The target is a MerR family transcriptional regulator from Campylobacterales, possibly just one domain of the protein. The site of interest spans helices and neighbouring loops, mixing charged side chains with hydrophobic ones.

Target sequence: MDELFDLQLVSKLRLCIGEVSDITEINQRKLRYWEEKGIITSSTTKCGGNKLFDYVNIKKVTLIKEYLEEGFTLQASVKKAETRLVSTIEVFDKLQKEKV

The binder is a nanobody of 125 residues, with this starting sequence: QVQLVESGGGSVQAGGSLRLSCAASGKVFEIDPIGWFRQAPGKEREGVAALENYDRNTYYADSVKGRFTVSLDNAKNTVYLQMNSLKPEDTALYYCAADNDISDNLGDADEFDYWGQGTQVTVSA

Here is the predicted structure of the unmutated complex.
Amino acid sequence: MDELFDLQLVSKLRLCIGEVSDITEINQRKLRYWEEKGIITSSTTKCGGNKLFDYVNIKKVTLIKEYLEEGFTLQASVKKAETRLVSTIEVFDKLQKEKV
Amino acid sequence: QVQLVESGGGSVQAGGSLRLSCAASGKVFEIDPIGWFRQAPGKEREGVAALENYDRNTYYADSVKGRFTVSLDNAKNTVYLQMNSLKPEDTALYYCAADNDISDNLGDADEFDYWGQGTQVTVSA
């Protein structure tokens, strides 16, 4: 295990669409399209402010990109990414509930 | 980078049919969604049809509904526009475009990242 890896810190990451675009190298229009289709989800601030993406969604974008580059369709890439993220989603959901 | 190449344009008499092709190359994830646009002489470019491969949604301008059909061949990475019952007012330079923010309309042409060179369609009376 990487000694610098911190699940608590990672579970708190929230990035706007522009920051997600910069990190993943997927343009913002494509990310908005994926959100519209329910492929990724964001949350807004309490007053309807900026849309923010958590680590699970950011990693999902990364995985989808990798599968697309391998030649899979978008639909297949999304399904493959979701399958790989099941355990991570369960861990992060548990961590966030414990903080409340 | 995506490259788009249109083909299949030409001259036809009113009532005829043509099928346009748009072959895409480069990164596959950048061809979805794909749309067709046209520009007649002296007019602004307008959206004609669009396809979202992810959920198989299609969109058509009212002026072409029932006459034009957009489809995709994933194996060839090619989008088609089947144009039936052609009218003289369909005369235009036809473009395909890819990778934009498609809404409940055909989207704004300025929002597409990749464009083909265009193929001329001429419909004589």

Numbering runs sequentially along each chain and follows no antibody scheme. On the target, the site includes the basic R29, K30, K37 and K65, the aromatic Y33, and the aliphatic I26, I39, L68 and L74.

Every structure and binding effect here is computed, and none is measured. Edits are always to the binder, and each candidate is compared with the template, the best design so far. The first template is the starting nanobody, which has no reliable predicted pose.

We begin with F29Y in CDR1 and D99G and D113N in CDR3, none of which has known contacts to lose. When these edits are introduced, the predicted complex is weaker. There is still no dependable pose, so contacts cannot tell us why.

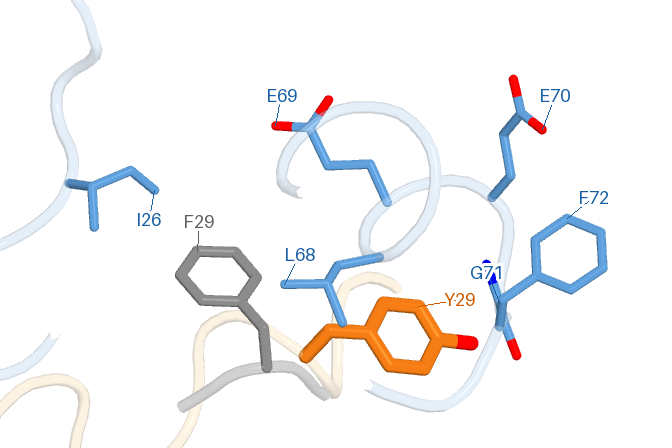
F29Y near target I26, L68, E69 and G71; in the close-ups, old side chains are gray, new ones orange and target residues blue. These views use one predicted model apiece and draw its polar contacts as dashes; the text goes by what most predictions agree on, which may be fewer bonds.

The next candidate combines F29H, Y54S in CDR2, and D99Y, again with no established contacts. The computed outcome is a destabilized complex. This candidate also lacks a settled pose, leaving the result unexplained.

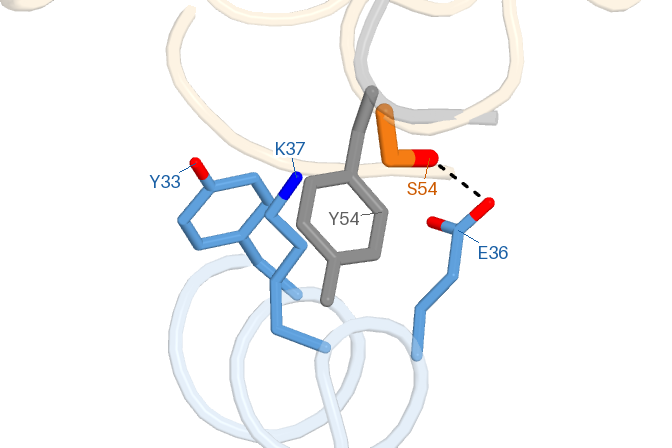
Y54S near target Y33, E36 and K37, with the old binder overlaid on the new pose.

Now take F29S, E30W and D101Y, at positions with no defined partners. In this model, the edits appear to leave the binder better at binding the target, and all three enter the template. A credible pose emerges. Binder S29 hydrogen-bonds to the backbone of target L68 and lies against L68 and G71. Binder W30 rests on target I26, K30, K65, L68 and E69, its backbone hydrogen-bonding to K30, while binder Y101 only grazes target E36. Tryptophan plausibly supplies an anchor, since its broad ring can cover both aliphatic residues and the hydrocarbon stems of lysines, but no edit is tested alone.

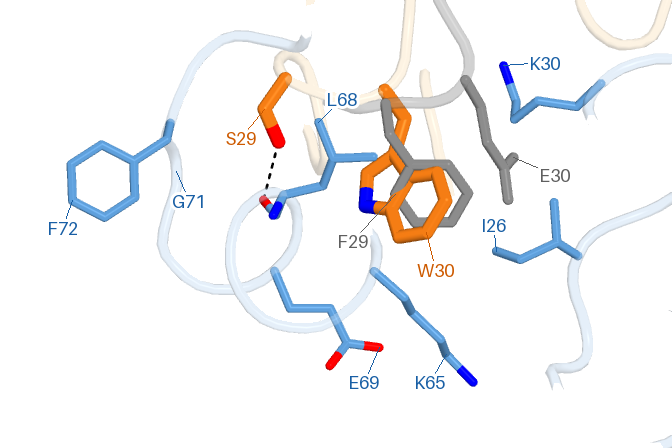
E30W and F29S beside target I26, K30, K65, L68, E69 and G71.

Consider S29R, Y54R and D110L. Binder S29 holds the backbone of target L68, Y54 lies against target K37, I39, L74, Q75 and V78, and D110 has no lasting contact. Relative to the template, the edits seem to strongly disfavor predicted complex formation. The pose becomes uncertain. Arginine at 54 would bring positive charge to a largely hydrophobic patch beside a lysine, and at 29 it may be too long.

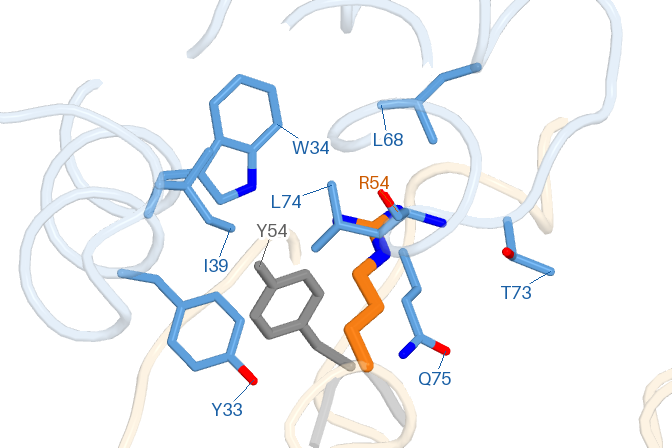
Y54R, overlaid on the template's pose, near target Y33, I39, L74 and Q75.

W30L, D32V and D55W replace the binder's tryptophan, an aspartate hydrogen-bonded to target Y33, and an aspartate salt-bridged to target K37. Against the template, predicted binding is much weaker. No convincing pose remains. Leucine covers less surface than tryptophan, and neither valine nor tryptophan can stand in for a carboxylate, so each edit could contribute.

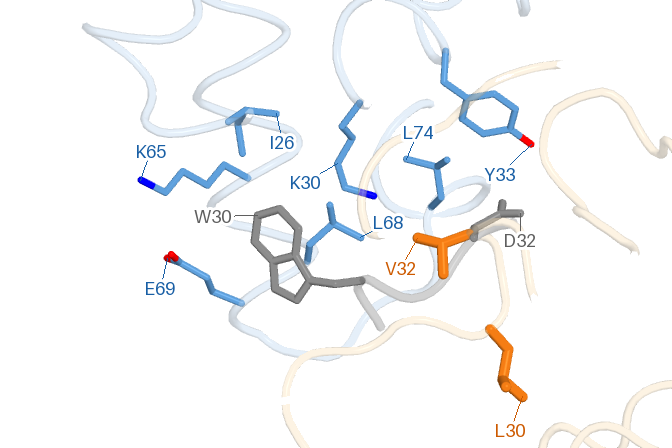
W30L and D32V, overlaid on the template's pose, near target I26, K30, Y33 and L68.

S29Y, D32T, E52R and D113N alter the binder's hydrogen bonds to target L68 and Y33 and its salt bridges to target K37 and R29, respectively. Introduced into the template, they produce a large loss in predicted binding. The binder has no clear placement. Removing three acids from a surface facing basic residues is a likely cause, especially with an arginine now near target K37.

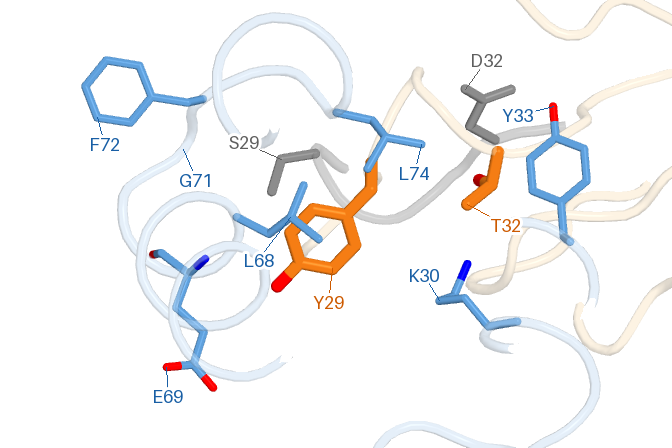
S29Y and D32T, overlaid on the template's pose, near target K30, Y33, L68 and G71.

Next come P33Y, N57E and D110E. Binder P33 leans on target Y33, N57 brushes target K37, and D110 has no regular partner. With these edits, the modelled complex is tighter, and the candidate becomes the template. None of the new side chains keeps a steady contact, but the interface shifts. Binder D32 trades its hydrogen bond to target Y33 for a salt bridge with target K30, binder E52 now hydrogen-bonds to that tyrosine, and binder D113 loses target R29. The benefit may therefore be indirect.

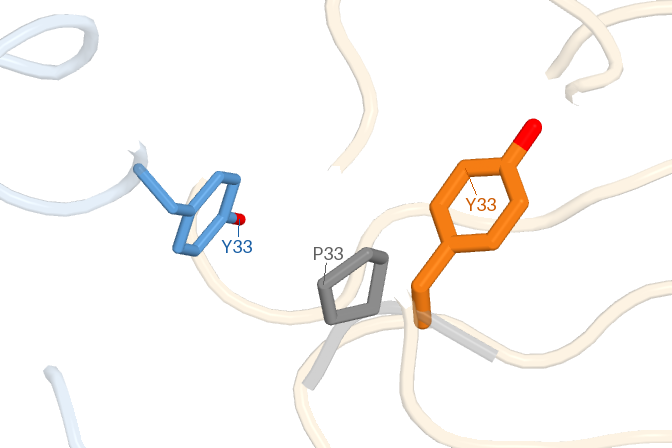
Binder edit P33Y beside the target's Y33.

S29T, Y54L and Y101F look conservative. Binder S29 bonds to target L68, Y54 covers the patch around target I39 and L74 with a backbone hydrogen bond to Q75, and Y101 now rests on target R29. The predicted outcome is a greatly destabilized complex. The pose is no longer trustworthy. Threonine's extra methyl may crowd position 29, leucine may be a poor substitute for a flat ring, or the hydroxyl at 101 may matter.

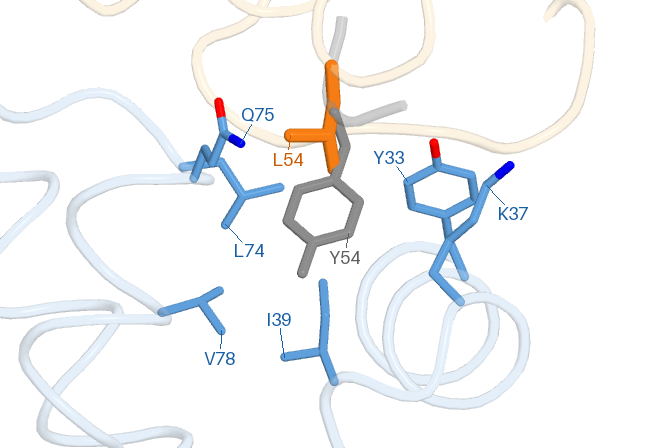
Y54L among target K37, I39, L74, Q75 and V78.

Another candidate carries W30I, R56G, Y101L and E110D. Binder W30 spans target I26, K30, K65 and L68, Y101 meets target R29, and the other two have no stable partners. In this model, the binder appears worse at binding the target. A pose survives, but binder I30 merely skims target K30, L101 sits against target N27, and D32 stops leaning on target Y33. The shrunken contact at 30 is the likeliest cost.

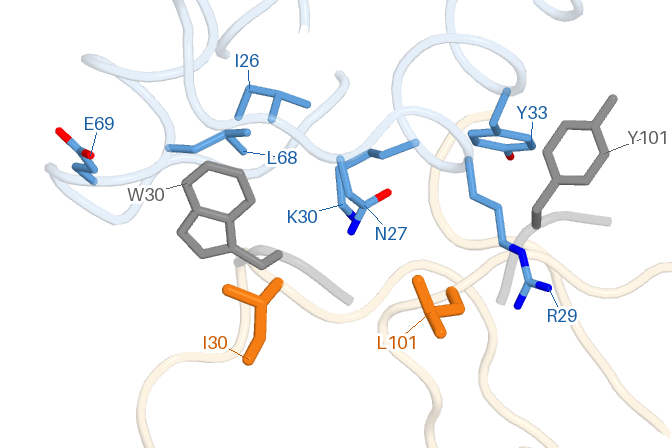
W30I and Y101L near target I26, N27, R29, K30 and L68.

Turn to Y54P, R56W and Y101L. Binder Y54 covers its hydrophobic patch, R56 has no steady partner, and Y101 contacts target R29. Relative to the template, these edits are predicted to disfavor the complex heavily. No firm pose is found. Because L101 is compatible with a pose in the previous candidate, suspicion falls on CDR2, where proline removes a ring and constrains the backbone that bonds to target Q75.

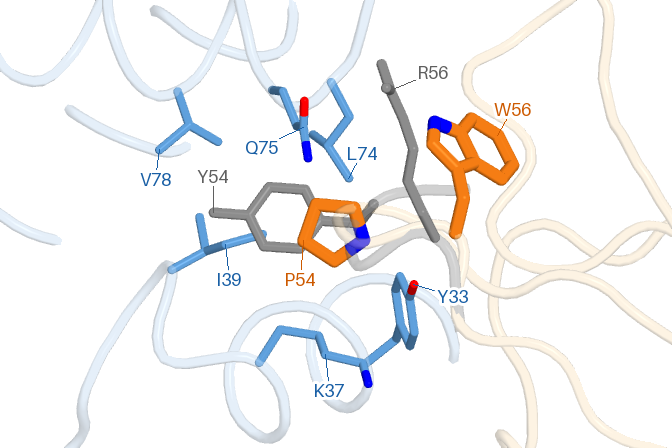
Y54P and R56W, overlaid on the template's pose, near target K37, I39, L74 and Q75.

D32E, Y54G and Y101R change the acid paired with target K30, the ring over target I39 and L74, and the ring on target R29. Compared with the template, computed binding is far weaker. The docking is unresolved. Glycine would leave the patch bare, arginine would face another arginine, and even the charge-preserving glutamate might reach too far.

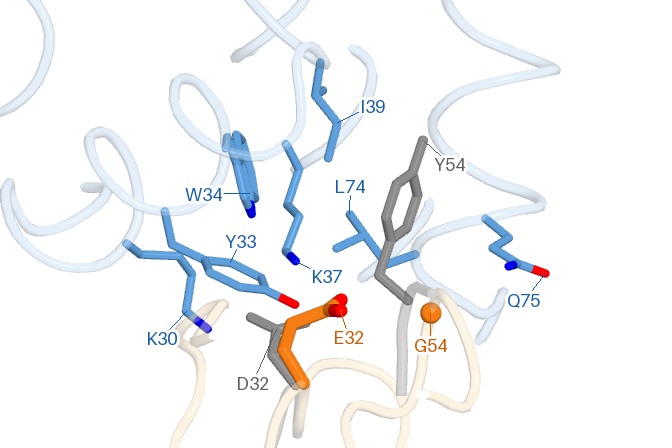
Y54G and D32E, overlaid on the template's pose, near target K30, Y33, K37, I39 and L74.

Now consider W30L, Y101L and S103L. Binder W30 holds the surface around target L68, Y101 rests on target R29, and S103 just reaches target E36. In the template, these leucines produce a steep loss in expected binding. No reliable pose results. Every replacement of W30 has accompanied a decline, which suggests that an aliphatic side chain cannot do the ring's job.

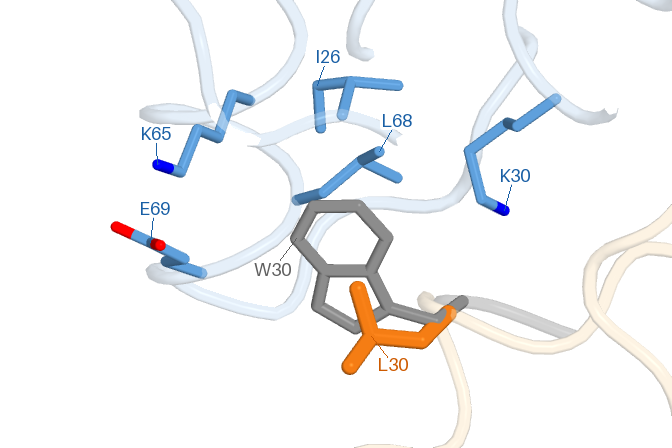
W30L beside target I26, K30, K65, L68 and E69.

The following candidate has D55S, R56Y, I102V and S103A. Binder D55 forms a salt bridge with target K37, R56 has no fixed partner, I102 grazes target Y33 and E36, and S103 grazes E36. When the edits are introduced, the predicted complex is about the same, and the template stays. Binder S55, Y56 and A103 make only glancing contact with target K37, Q75 and E36, respectively, and V102 has none that persists. The bridge from 55 seems dispensable here, perhaps because binder E52 can also pair with that lysine.

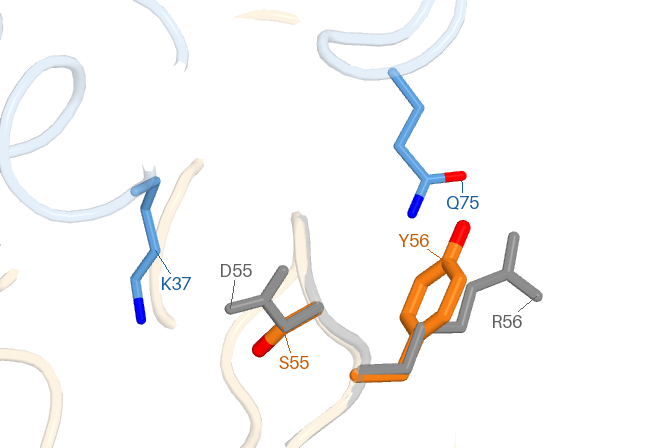
D55S and R56Y near target K37 and Q75.

Take N53T, D99G, S103L and A109P. Of the old residues, only binder S103 reaches the target, lightly at E36. The computed outcome is a stabilized complex, and all four edits are kept. Binder L103 now lies against target Y33 and E36, while the others stay without steady contacts. Added packing may help, as may changes in loop shape. Notice that S103L and D99G each appeared in a losing candidate: a group's result is no verdict on each member.

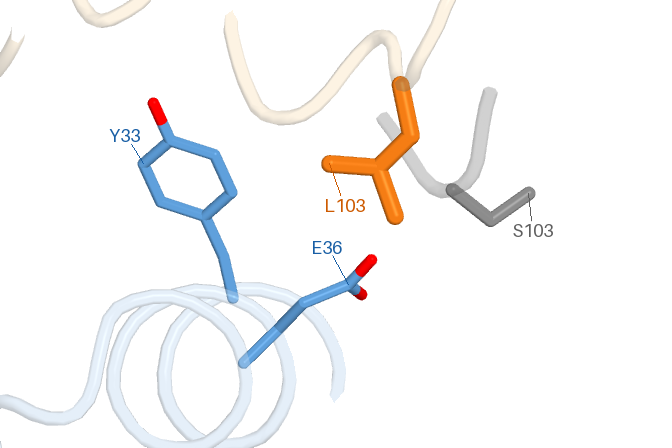
S103L beside target Y33 and E36.

Y54F, D55E and L103A act on the ring over target I39 and L74, the bridge to target K37, and the leucine against target Y33 and E36. In this model, they appear to leave the binder worse at binding. Binder F54 and E55 preserve their predecessors' contacts, but A103 loses hold. Binder E52 and E57 gain contacts with target K37, and Y101 moves from target R29 to E36. Lost packing at 103 is a reasonable explanation, though the other edits cannot be cleared.

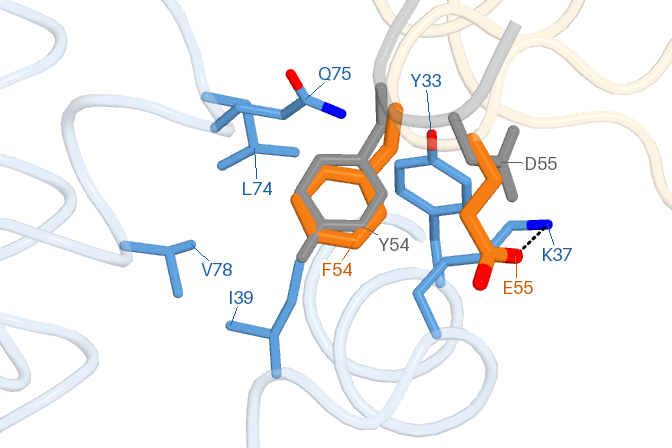
Y54F and D55E near target K37, I39, L74, Q75 and V78.

Y33S, I102G and L106Y replace binder residues that have no consistent target contact in the template. The edits seem to favor complex formation in the prediction, and they are carried forward. Binder G102 lightly touches target R29 and Y33, while S33 and Y106 have no steady partners. Elsewhere, binder E57 gains a salt bridge with target K37, and the backbone of binder N100 hydrogen-bonds to target K30. Smaller residues at 33 and 102 may let the loops settle closer.

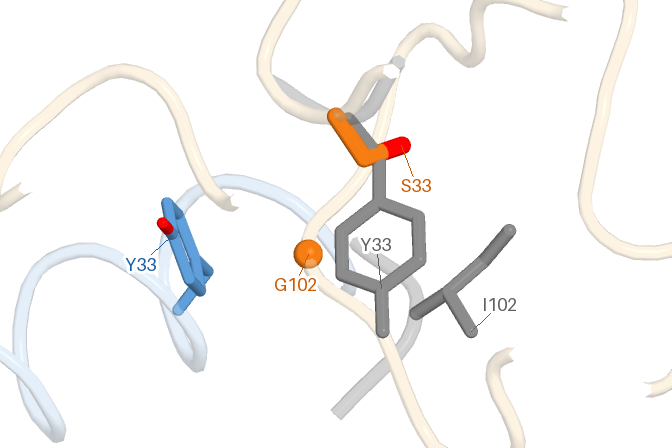
Binder edits I102G and Y33S near the target's Y33.

Next are S29G, D32L, E52P and Y101I. Binder S29 bonds to target L68, D32 pairs with target K30, E52 engages target Y33 and K37, and Y101 now hydrogen-bonds to target N27 while resting on R29. Against the template, predicted binding is much weaker. The pose dissolves into uncertainty. None of the new side chains can form a hydrogen bond or salt bridge, which probably undoes much of the polar network.

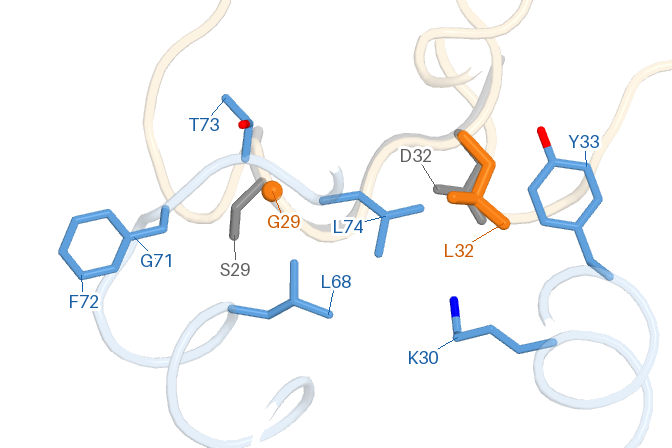
S29G and D32L near target K30, Y33, L68 and G71.

E52Y, Y54E and D55W replace two binder acids paired with target K37 and the ring between them, which covers target I39 and L74. Introduced into the template, they produce a large predicted loss in binding. No well-defined pose remains. The chemistry is inverted, with rings where the lysine meets acids and a charge on the hydrophobic patch, so placement seems to matter as well as composition.

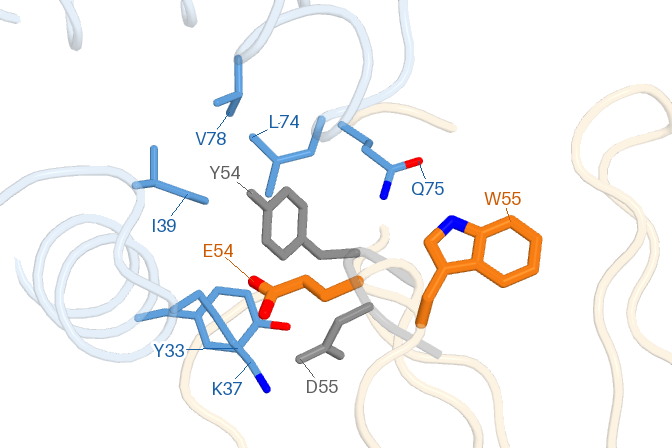
Y54E and D55W, overlaid on the template's pose, near target Y33, K37, I39 and L74.

S29D, Y54Q and Y101N alter the binder's contacts with the backbone of target L68, the patch around target L74, and target N27 and R29. When they are introduced, the modelled complex is far weaker. Its pose is again indeterminate. Amides offer little of a ring's packing surface, and aspartate would normally be unable to donate a hydrogen bond to a backbone carbonyl as serine can.

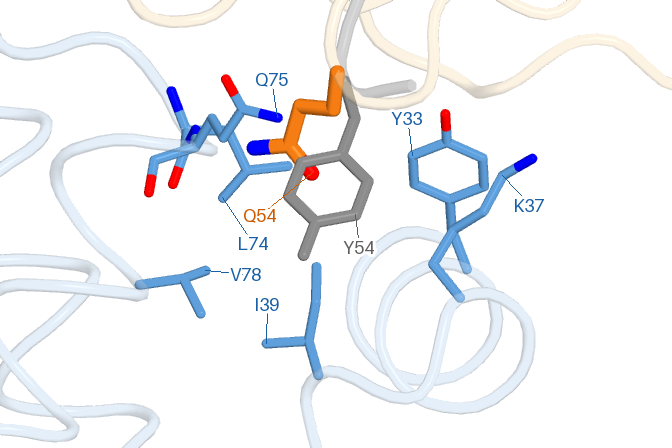
Y54Q, overlaid on the template's pose, near target K37, I39, L74 and Q75.

The best design overall is the template formed by adding Y33S, I102G and L106Y. It is predicted to bind far better than the start, with a confidently modelled interface.

Final sequence: QVQLVESGGGSVQAGGSLRLSCAASGKVSWIDSIGWFRQAPGKEREGVAALETYDRETYYADSVKGRFTVSLDNAKNTVYLQMNSLKPEDTALYYCAAGNYGLDNYGDPEEFDYWGQGTQVTVSA

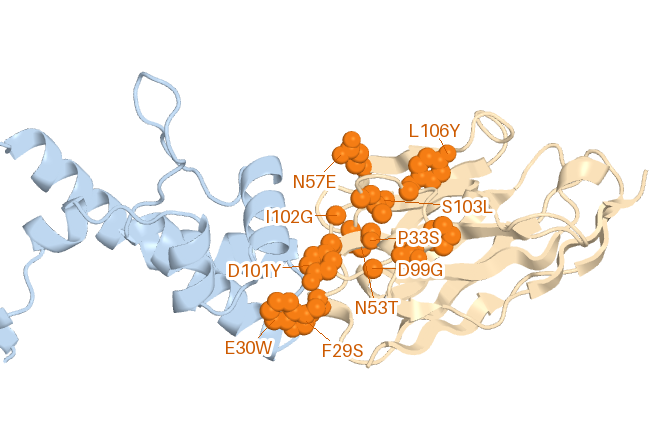
The whole final complex, with the target pale blue, the binder pale orange and side chains that differ from the start shown as orange spheres.

What does this target want from a binder? The predictions favor two aromatic anchors: tryptophan at binder position 30, over target I26, K30, K65 and L68, and tyrosine at 54, over target K37, I39, L74 and Q75. Phenylalanine at 54 keeps the same contacts, though in a candidate predicted to be weaker. Serine at 29 offers a small hydroxyl to the backbone of target L68, and tyrosine at 101 meets target N27 and R29.

Around these, the predictions favor acids facing the lysines: binder D32 for target K30, and binder E52, D55 and E57 for target K37, with D55 apparently replaceable. Binder E52 also hydrogen-bonds to target Y33, and the backbones of binder W30, Y54 and N100 add further hydrogen bonds. Leucine at 103 and small residues at 33 and 102 accompany predicted gains.

They argue against non-aromatic residues at the anchors, bulk or charge at 29, removing the acids at 32 and 52, and arginine opposite the target's basic side chains. Since every candidate changes several positions at once, each of these preferences remains an inference.